# Designing a minibinder against a Bacillaceae Nudix hydrolase domain

The surface covered by the binder spans strands, helices and loops of a Nudix hydrolase domain-containing protein from Bacillaceae. It combines exposed tyrosines, a hydrophobic patch and a cluster of charged side chains. All structures and binding effects here are model predictions, and experiments might show otherwise.

Target sequence: MAFYKLLGLSDTNIDRQIKIREAVRAIIIQDDLILLLQTITGGYKFPGGGVEEGETCTEALIREVAEETGYTSCRVKEKAGEVVERRIDEYDDRFIFQMNSHFYICELNDFALAAQQLDTYEAELGFIPKWVAIDEAIEENKKAIGKIKNHTWLKRENFVLEELKVMLINH

Starting binder sequence: EKNILERLRESGDLEATRAVIRRALERMGYENKDRIVAEARKMPPEELYDHLERVMDEFLSKR

The 63-residue binder initially lays its fourth helix across target Leu125, Phe127 and Trp153, while its second helix touches target Tyr91 and Tyr121. Each candidate mutates the incumbent, the best binder so far, and is compared with it.

## Candidate 1

With Y30H, E53L and S61H, the binder is predicted to bind more weakly. In the incumbent, loop residue Tyr30 hydrogen-bonds to target Asp89 and rests against target Tyr91 and Asp92. In helix 4, Ser61 hydrogen-bonds to target Arg87, and Glu53 hardly reaches the target. The candidate has no reliable pose, so the cause remains open.

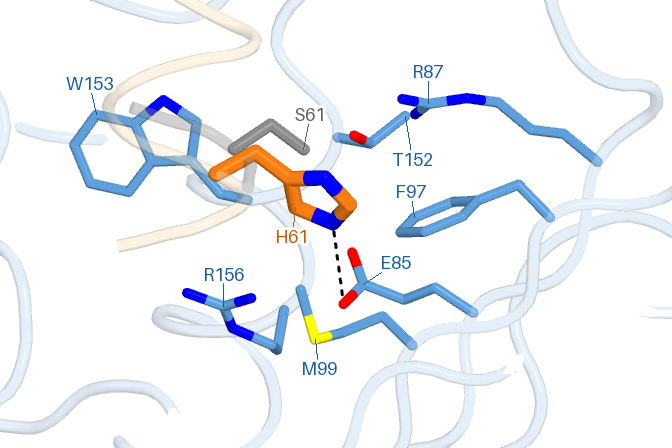
S61H near target Arg87, Trp153 and Arg156, with the old side chain gray, the new one orange and target residues blue. Each close-up shows one of several predicted models, with close polar atoms joined by dashes; the description keeps to bonds found in a majority of the models.

## Candidate 2

The calculation disfavors A24V with L25Y. These helix 2 positions originally touch target Tyr121 and Tyr91, respectively. Both side chains grow, so crowding is possible, but the new pose is too uncertain to show it.

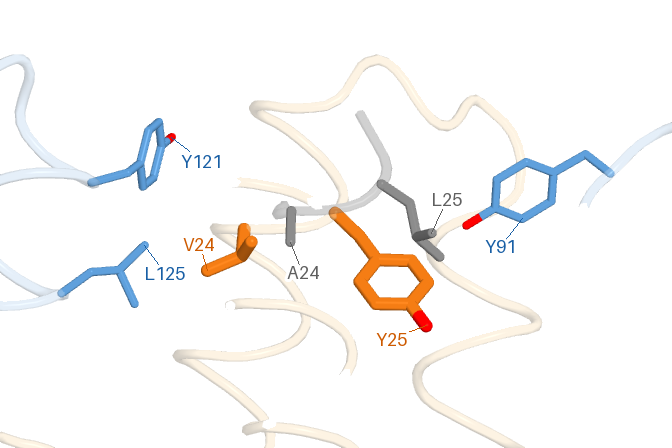
A24V and L25Y with target Tyr91, Tyr121 and Leu125.

## Candidate 3

R63P is predicted to bind much more weakly. The binder's terminal Arg63 forms salt bridges with target Glu64, Glu68 and Glu122. Proline has no positive charge and constrains the backbone. Either could explain the loss, although no dependable pose emerges.

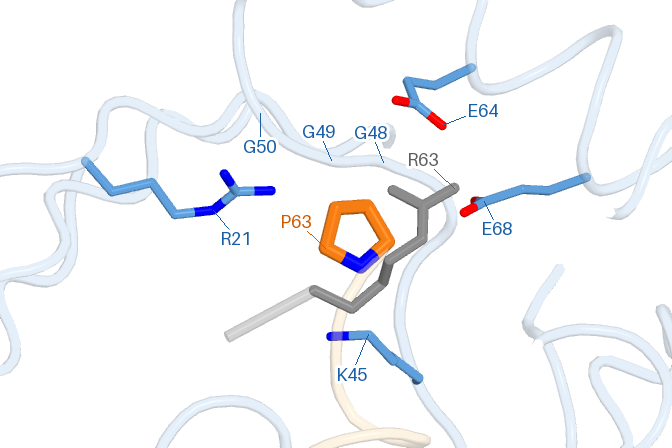
R63P laid onto the earlier design's pose, near target Lys45, Glu64 and Glu68.

## Candidate 4

S61G is predicted to bind more tightly. Near the end of helix 4, serine's hydrogen bond to target Arg87 gives way to a bond from the glycine backbone to target Arg156. Glycine's small size and flexibility may let this segment settle better, even though binder Lys62 loses its salt bridge to target Asp89. This candidate becomes the incumbent.

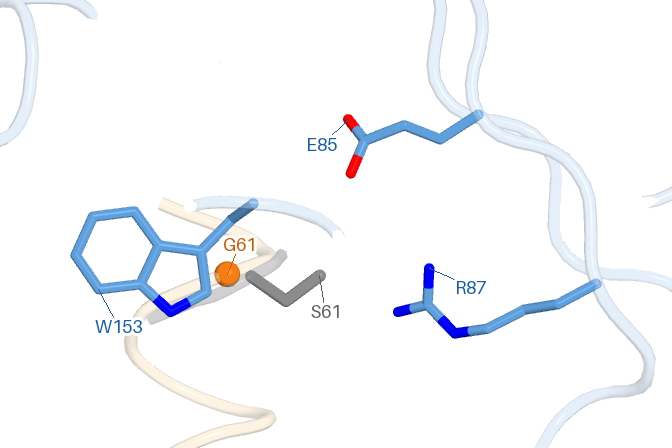
S61G with target Glu85, Arg87 and Trp153.

## Candidate 5

The combination I4L, E53F and L60I is favored by the calculation. Binder Leu4 keeps the contact with target Glu124, and Ile60 keeps those with target Thr39, Leu125, Phe127 and Trp153. Where Glu53 only grazed target Ile148, Phe53 lies against it and target Thr41. Added nonpolar packing is a plausible reason, though no mutation is tested alone. All three are carried forward.

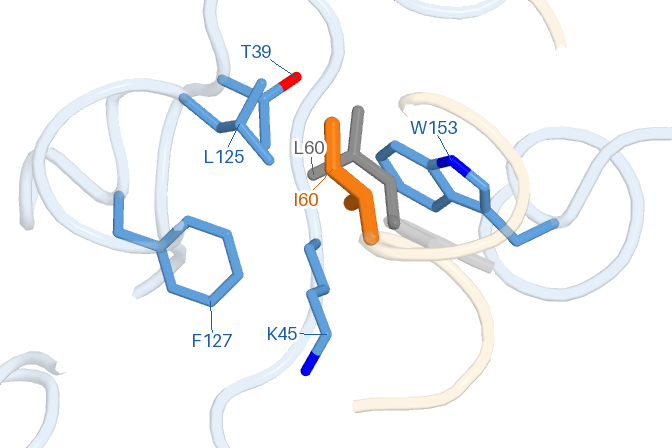
L60I among target Thr39, Leu125, Phe127 and Trp153.

## Candidate 6

L4F, R7K and F59H together leave predicted binding about the same. In helix 1, Phe4 adds contact with target Ile40, while Lys7 loses arginine's salt bridge to target Glu124. Binder His59 retains target Leu125 but no longer touches target Tyr121. Gains and losses may cancel, and the incumbent stays.

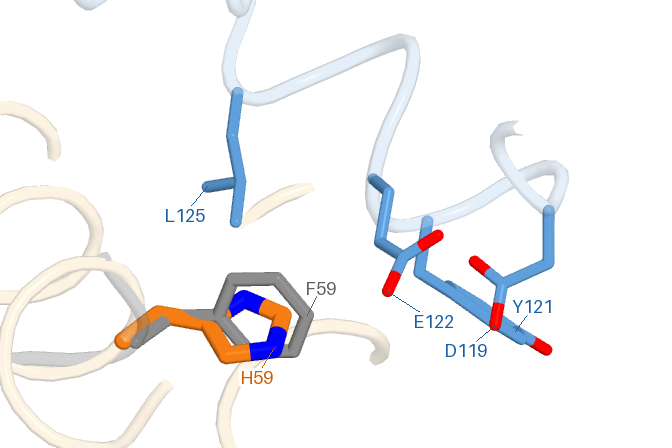
F59H near target Tyr121, Glu122 and Leu125.

## Candidate 7

Y30W, F53Y and E58R are strongly disfavored as a set. Binder Trp30 preserves tyrosine's packing but not its hydrogen bond to target Asp89, and Tyr53 loses target Thr41. Reversing the charge at position 58 trades a salt bridge with target Arg87 for one with target Asp89. Any of these changes could contribute.

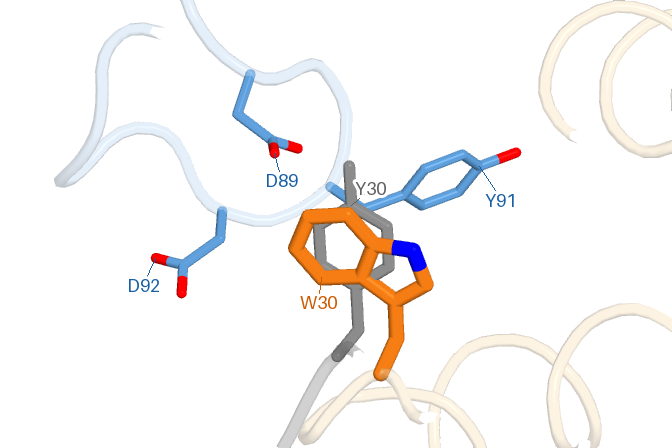
Y30W against target Asp89, Tyr91 and Asp92.

## Candidate 8

With L25M and I60M, the binder is predicted to bind far more weakly. Met25 still touches target Tyr91, but binder Ile36 no longer does. Met60 loses target Phe127 from isoleucine's contacts. Flexible methionines may fill these sites less snugly than branched side chains.

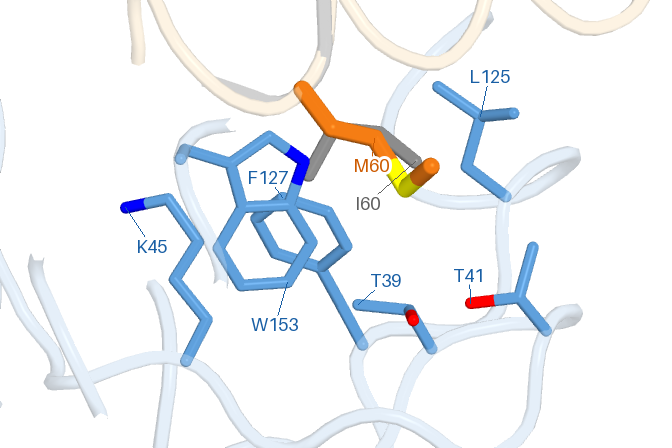
I60M among target Thr39, Leu125, Phe127 and Trp153.

## Candidate 9

The calculation disfavors N3K with R35Q. Binder Lys3 touches target Ile40 as asparagine did, while in helix 3, Gln35 loses only a marginal contact with target Tyr91. These small differences do not explain the result.

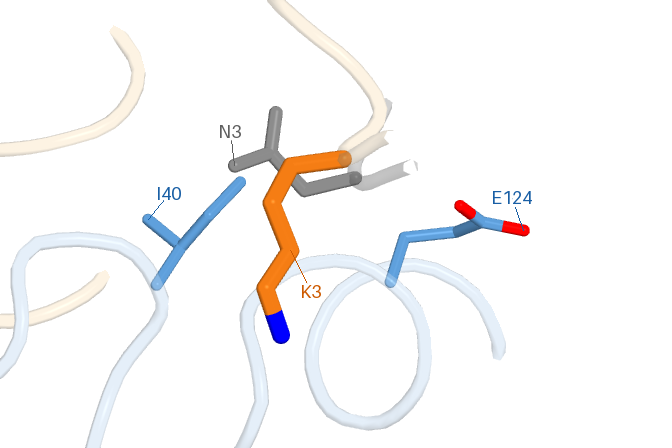
N3K near target Ile40 and Glu124.

## Candidate 10

N3F, L25F and R63F give a candidate predicted to bind much more weakly. Binder Phe3 reaches target Ile128 as well as Ile40. Phe25 stays on target Tyr91, but binder Ile36 and Val55 lose that ring, perhaps through crowding. Phe63 touches target Leu125 while giving up arginine's contacts with target Glu122 and Phe127. The added aromatic surface apparently cannot make up for such losses.

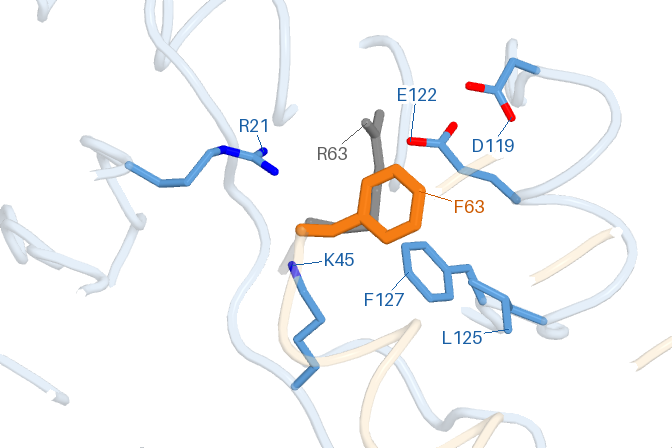
R63F near target Glu122, Leu125 and Phe127.

## Candidate 11

I60L with R63T is strongly disfavored by the calculation. Binder Leu60, the starting residue, has the same partners as isoleucine. Thr63 bonds through its backbone to target Arg25 and Lys45, but loses the salt bridge to target Glu122 and the packing on target Phe127. The terminal change is the more visible one, although it is not isolated.

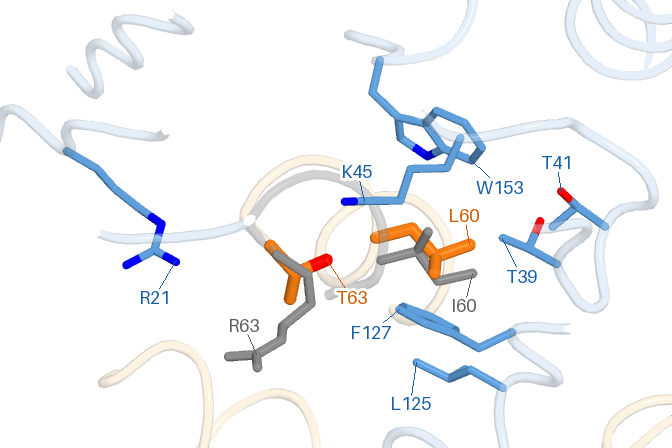
R63T and I60L with target Lys45, Leu125, Phe127 and Trp153.

## Candidate 12

R27A leaves predicted binding essentially unchanged. Shortening this helix 2 side chain removes a salt bridge to target Asp119 and contact with target Tyr121. The bridge seems to be worth little, perhaps because water solvates both charges just as well. The incumbent is retained.

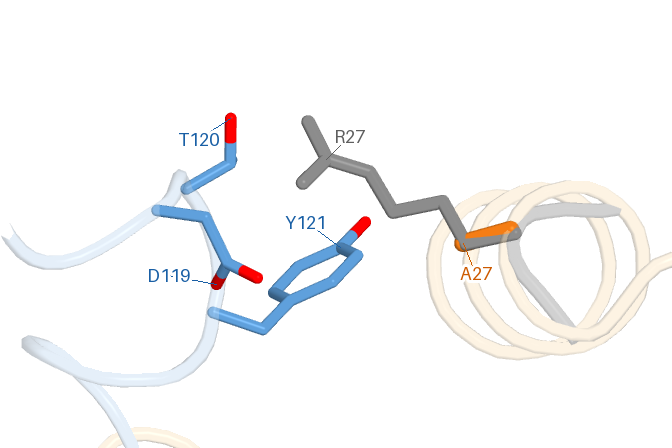
R27A near target Asp119, Thr120 and Tyr121.

## Candidate 13

L5I is neither favored nor disfavored. Both isomers rest on target Ile40 from binder helix 1, suggesting that this contact is insensitive to where the side chain branches. Leu5 stays.

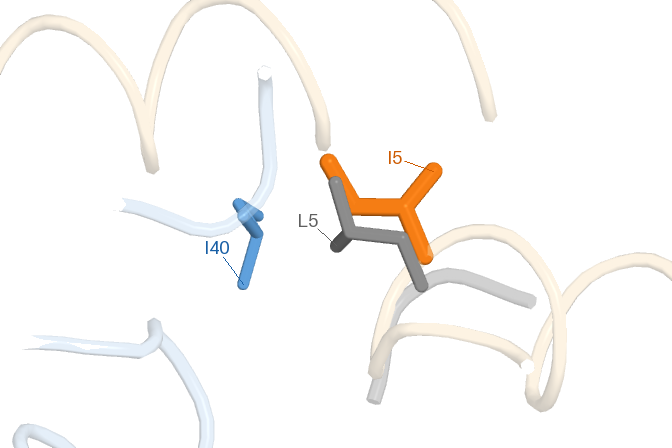
L5I beside target Ile40.

## Candidate 14

The pair N32L and E58S is predicted to bind more weakly. Leucine cannot reproduce the hydrogen bond from binder loop residue Asn32 to the backbone of target Tyr91. Ser58 hydrogen-bonds to target Glu90 but gives up the salt bridge to target Arg87. The new bond appears to be poor compensation.

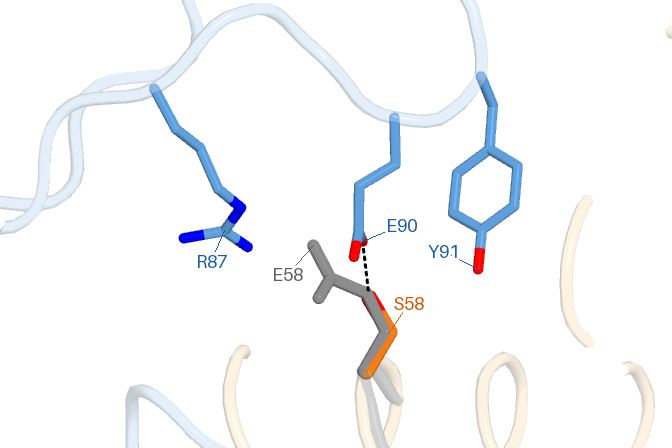
E58S with target Arg87, Glu90 and Tyr91.

## Candidate 15

Combining M56F, E58Y and R63T makes little difference to predicted binding. In helix 4, Phe56 trades target Tyr121 for Ile40 while keeping Leu125. Binder Tyr58 replaces the salt bridge to target Arg87 with packing, and hydrogen-bonds to target Asp89 and the Glu90 backbone. Thr63 loses target Glu122 but, unlike in candidate 11, keeps target Phe127. Arg63 and Glu58 thus seem replaceable when other contacts compensate. The incumbent stands.

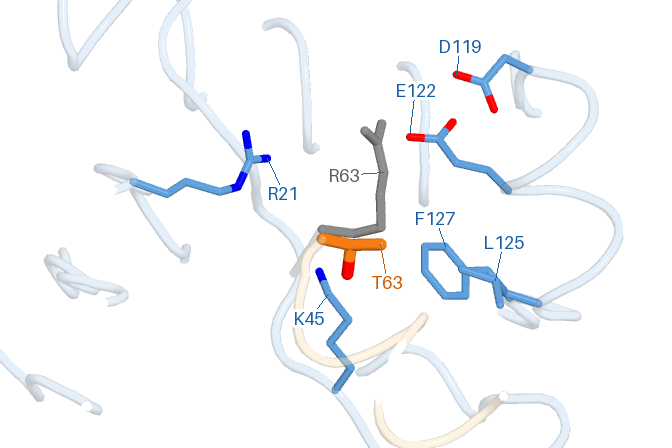
R63T near target Lys45, Glu122 and Phe127.

## Candidate 16

L4K is predicted to bind about as tightly as the incumbent. Lysine lies against target Glu124 as leucine does, without forming a salt bridge. A nearby opposite charge brings no evident benefit, and the mutation is not kept.

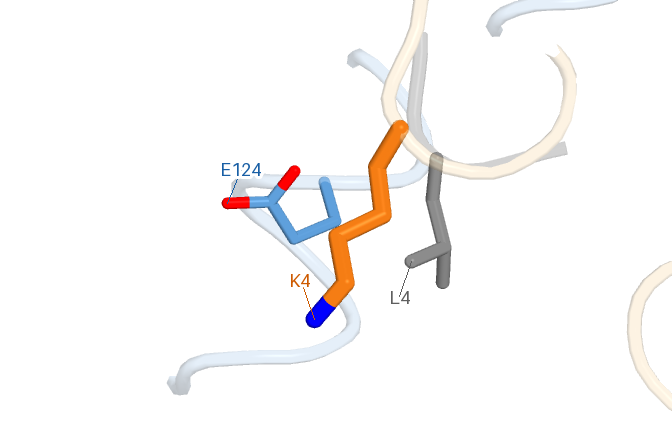
L4K beside target Glu124.

## Candidate 17

The calculation heavily disfavors A19Y, R23L and D57L together. In helix 2, Tyr19 makes fuller contact with target Tyr121, and Leu23 preserves arginine's contact with that ring. Binder Leu57 touches target Ile148 but cannot form aspartate's hydrogen bonds to target Thr152 and Trp153. Binder Gly61 also loses target Arg156. Disruption of these polar contacts is a likely, unproven cause.

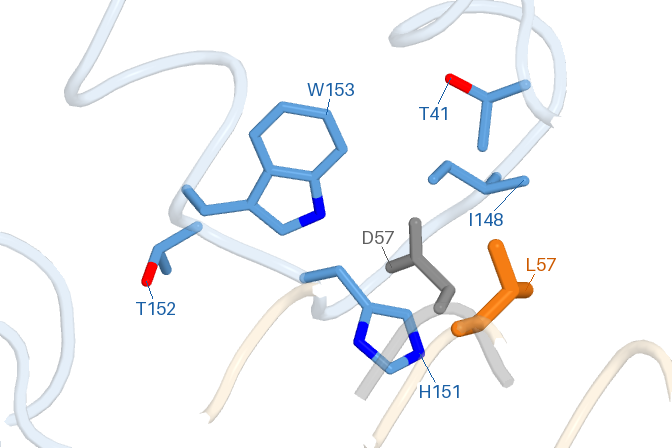
D57L near target Ile148, Thr152 and Trp153.

## Candidate 18

A24V has no clear effect on predicted binding and is not adopted. Valine meets target Tyr121 more fully than alanine, but binder Arg23 loses that contact. This points toward L25Y as the difficulty in candidate 2, although the incumbent has since changed.

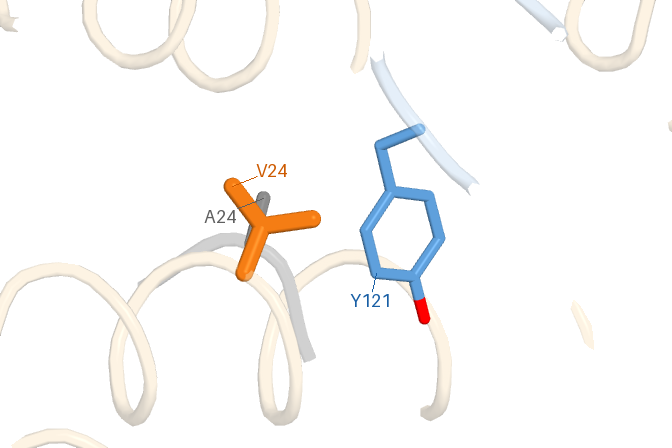
A24V beside target Tyr121.

## Candidate 19

R27A with F59R is predicted to bind more tightly. Binder Ala27 loses the salt bridge to target Asp119 but still touches target Tyr121. Arg59 keeps phenylalanine's contact with target Leu125 and leaves Tyr121. Elsewhere, binder Lys62 pairs with target Asp89, and Arg63 with target Glu64. Since R27A alone was neutral, F59R probably matters, by itself or in combination. Its charge may suit the acidic surroundings, though it forms no salt bridge of its own. Both mutations are kept.

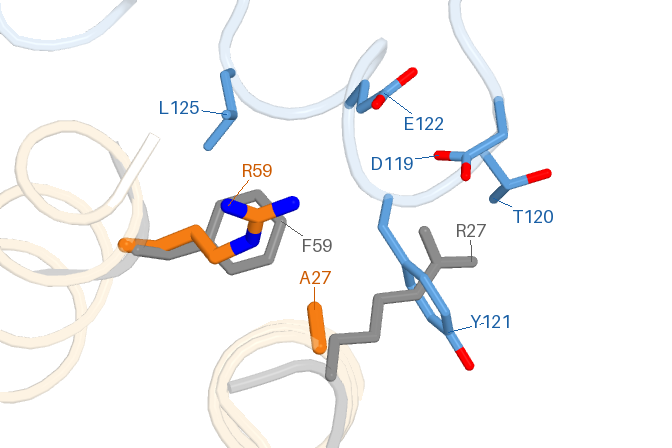
F59R and R27A near target Asp119, Tyr121, Glu122 and Leu125.

## The resulting design

Candidate 19 is the best overall, carrying I4L, R27A, E53F, F59R, L60I and S61G. It is predicted to bind far more tightly than the starting binder, with a confidently modelled interface.

Final binder sequence: EKNLLERLRESGDLEATRAVIRRALEAMGYENKDRIVAEARKMPPEELYDHLFRVMDERIGKR

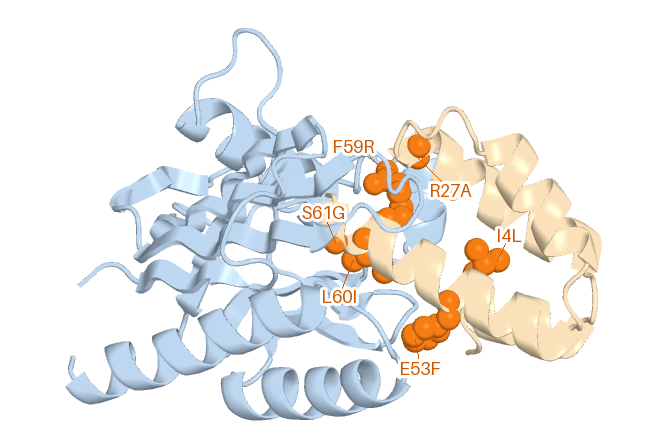
The final complex, with the target pale blue, the binder pale orange and side chains that differ from the start as orange spheres.

## What the target wants

The predictions favor an interface built on binder helix 4 and its tail. The clearest preferences are glycine at 61, whose backbone reaches target Arg156, and arginine at 63, facing the target's glutamates. Evidence from combined mutations supports phenylalanine at 53 against target Thr41 and Ile148, isoleucine at 60 in the hydrophobic patch, and arginine at 59. It also supports aspartate at 57 for target Thr152 and Trp153, and glutamate at 58 for target Arg87, with tyrosine a possible alternative.

Around target Tyr91, the favored designs keep binder Leu25, Tyr30 and Asn32, combining compact packing with hydrogen bonds. Binder positions 4, 5, 24 and 27 tolerate the substitutions tested singly.

The calculation argues against proline at 63 and, less directly, against methionine at 60, bulkier residues at 25, and nonpolar replacements at 32 and 57. Extra hydrophobic bulk is generally not favored when it comes at the cost of existing hydrogen bonds or close packing.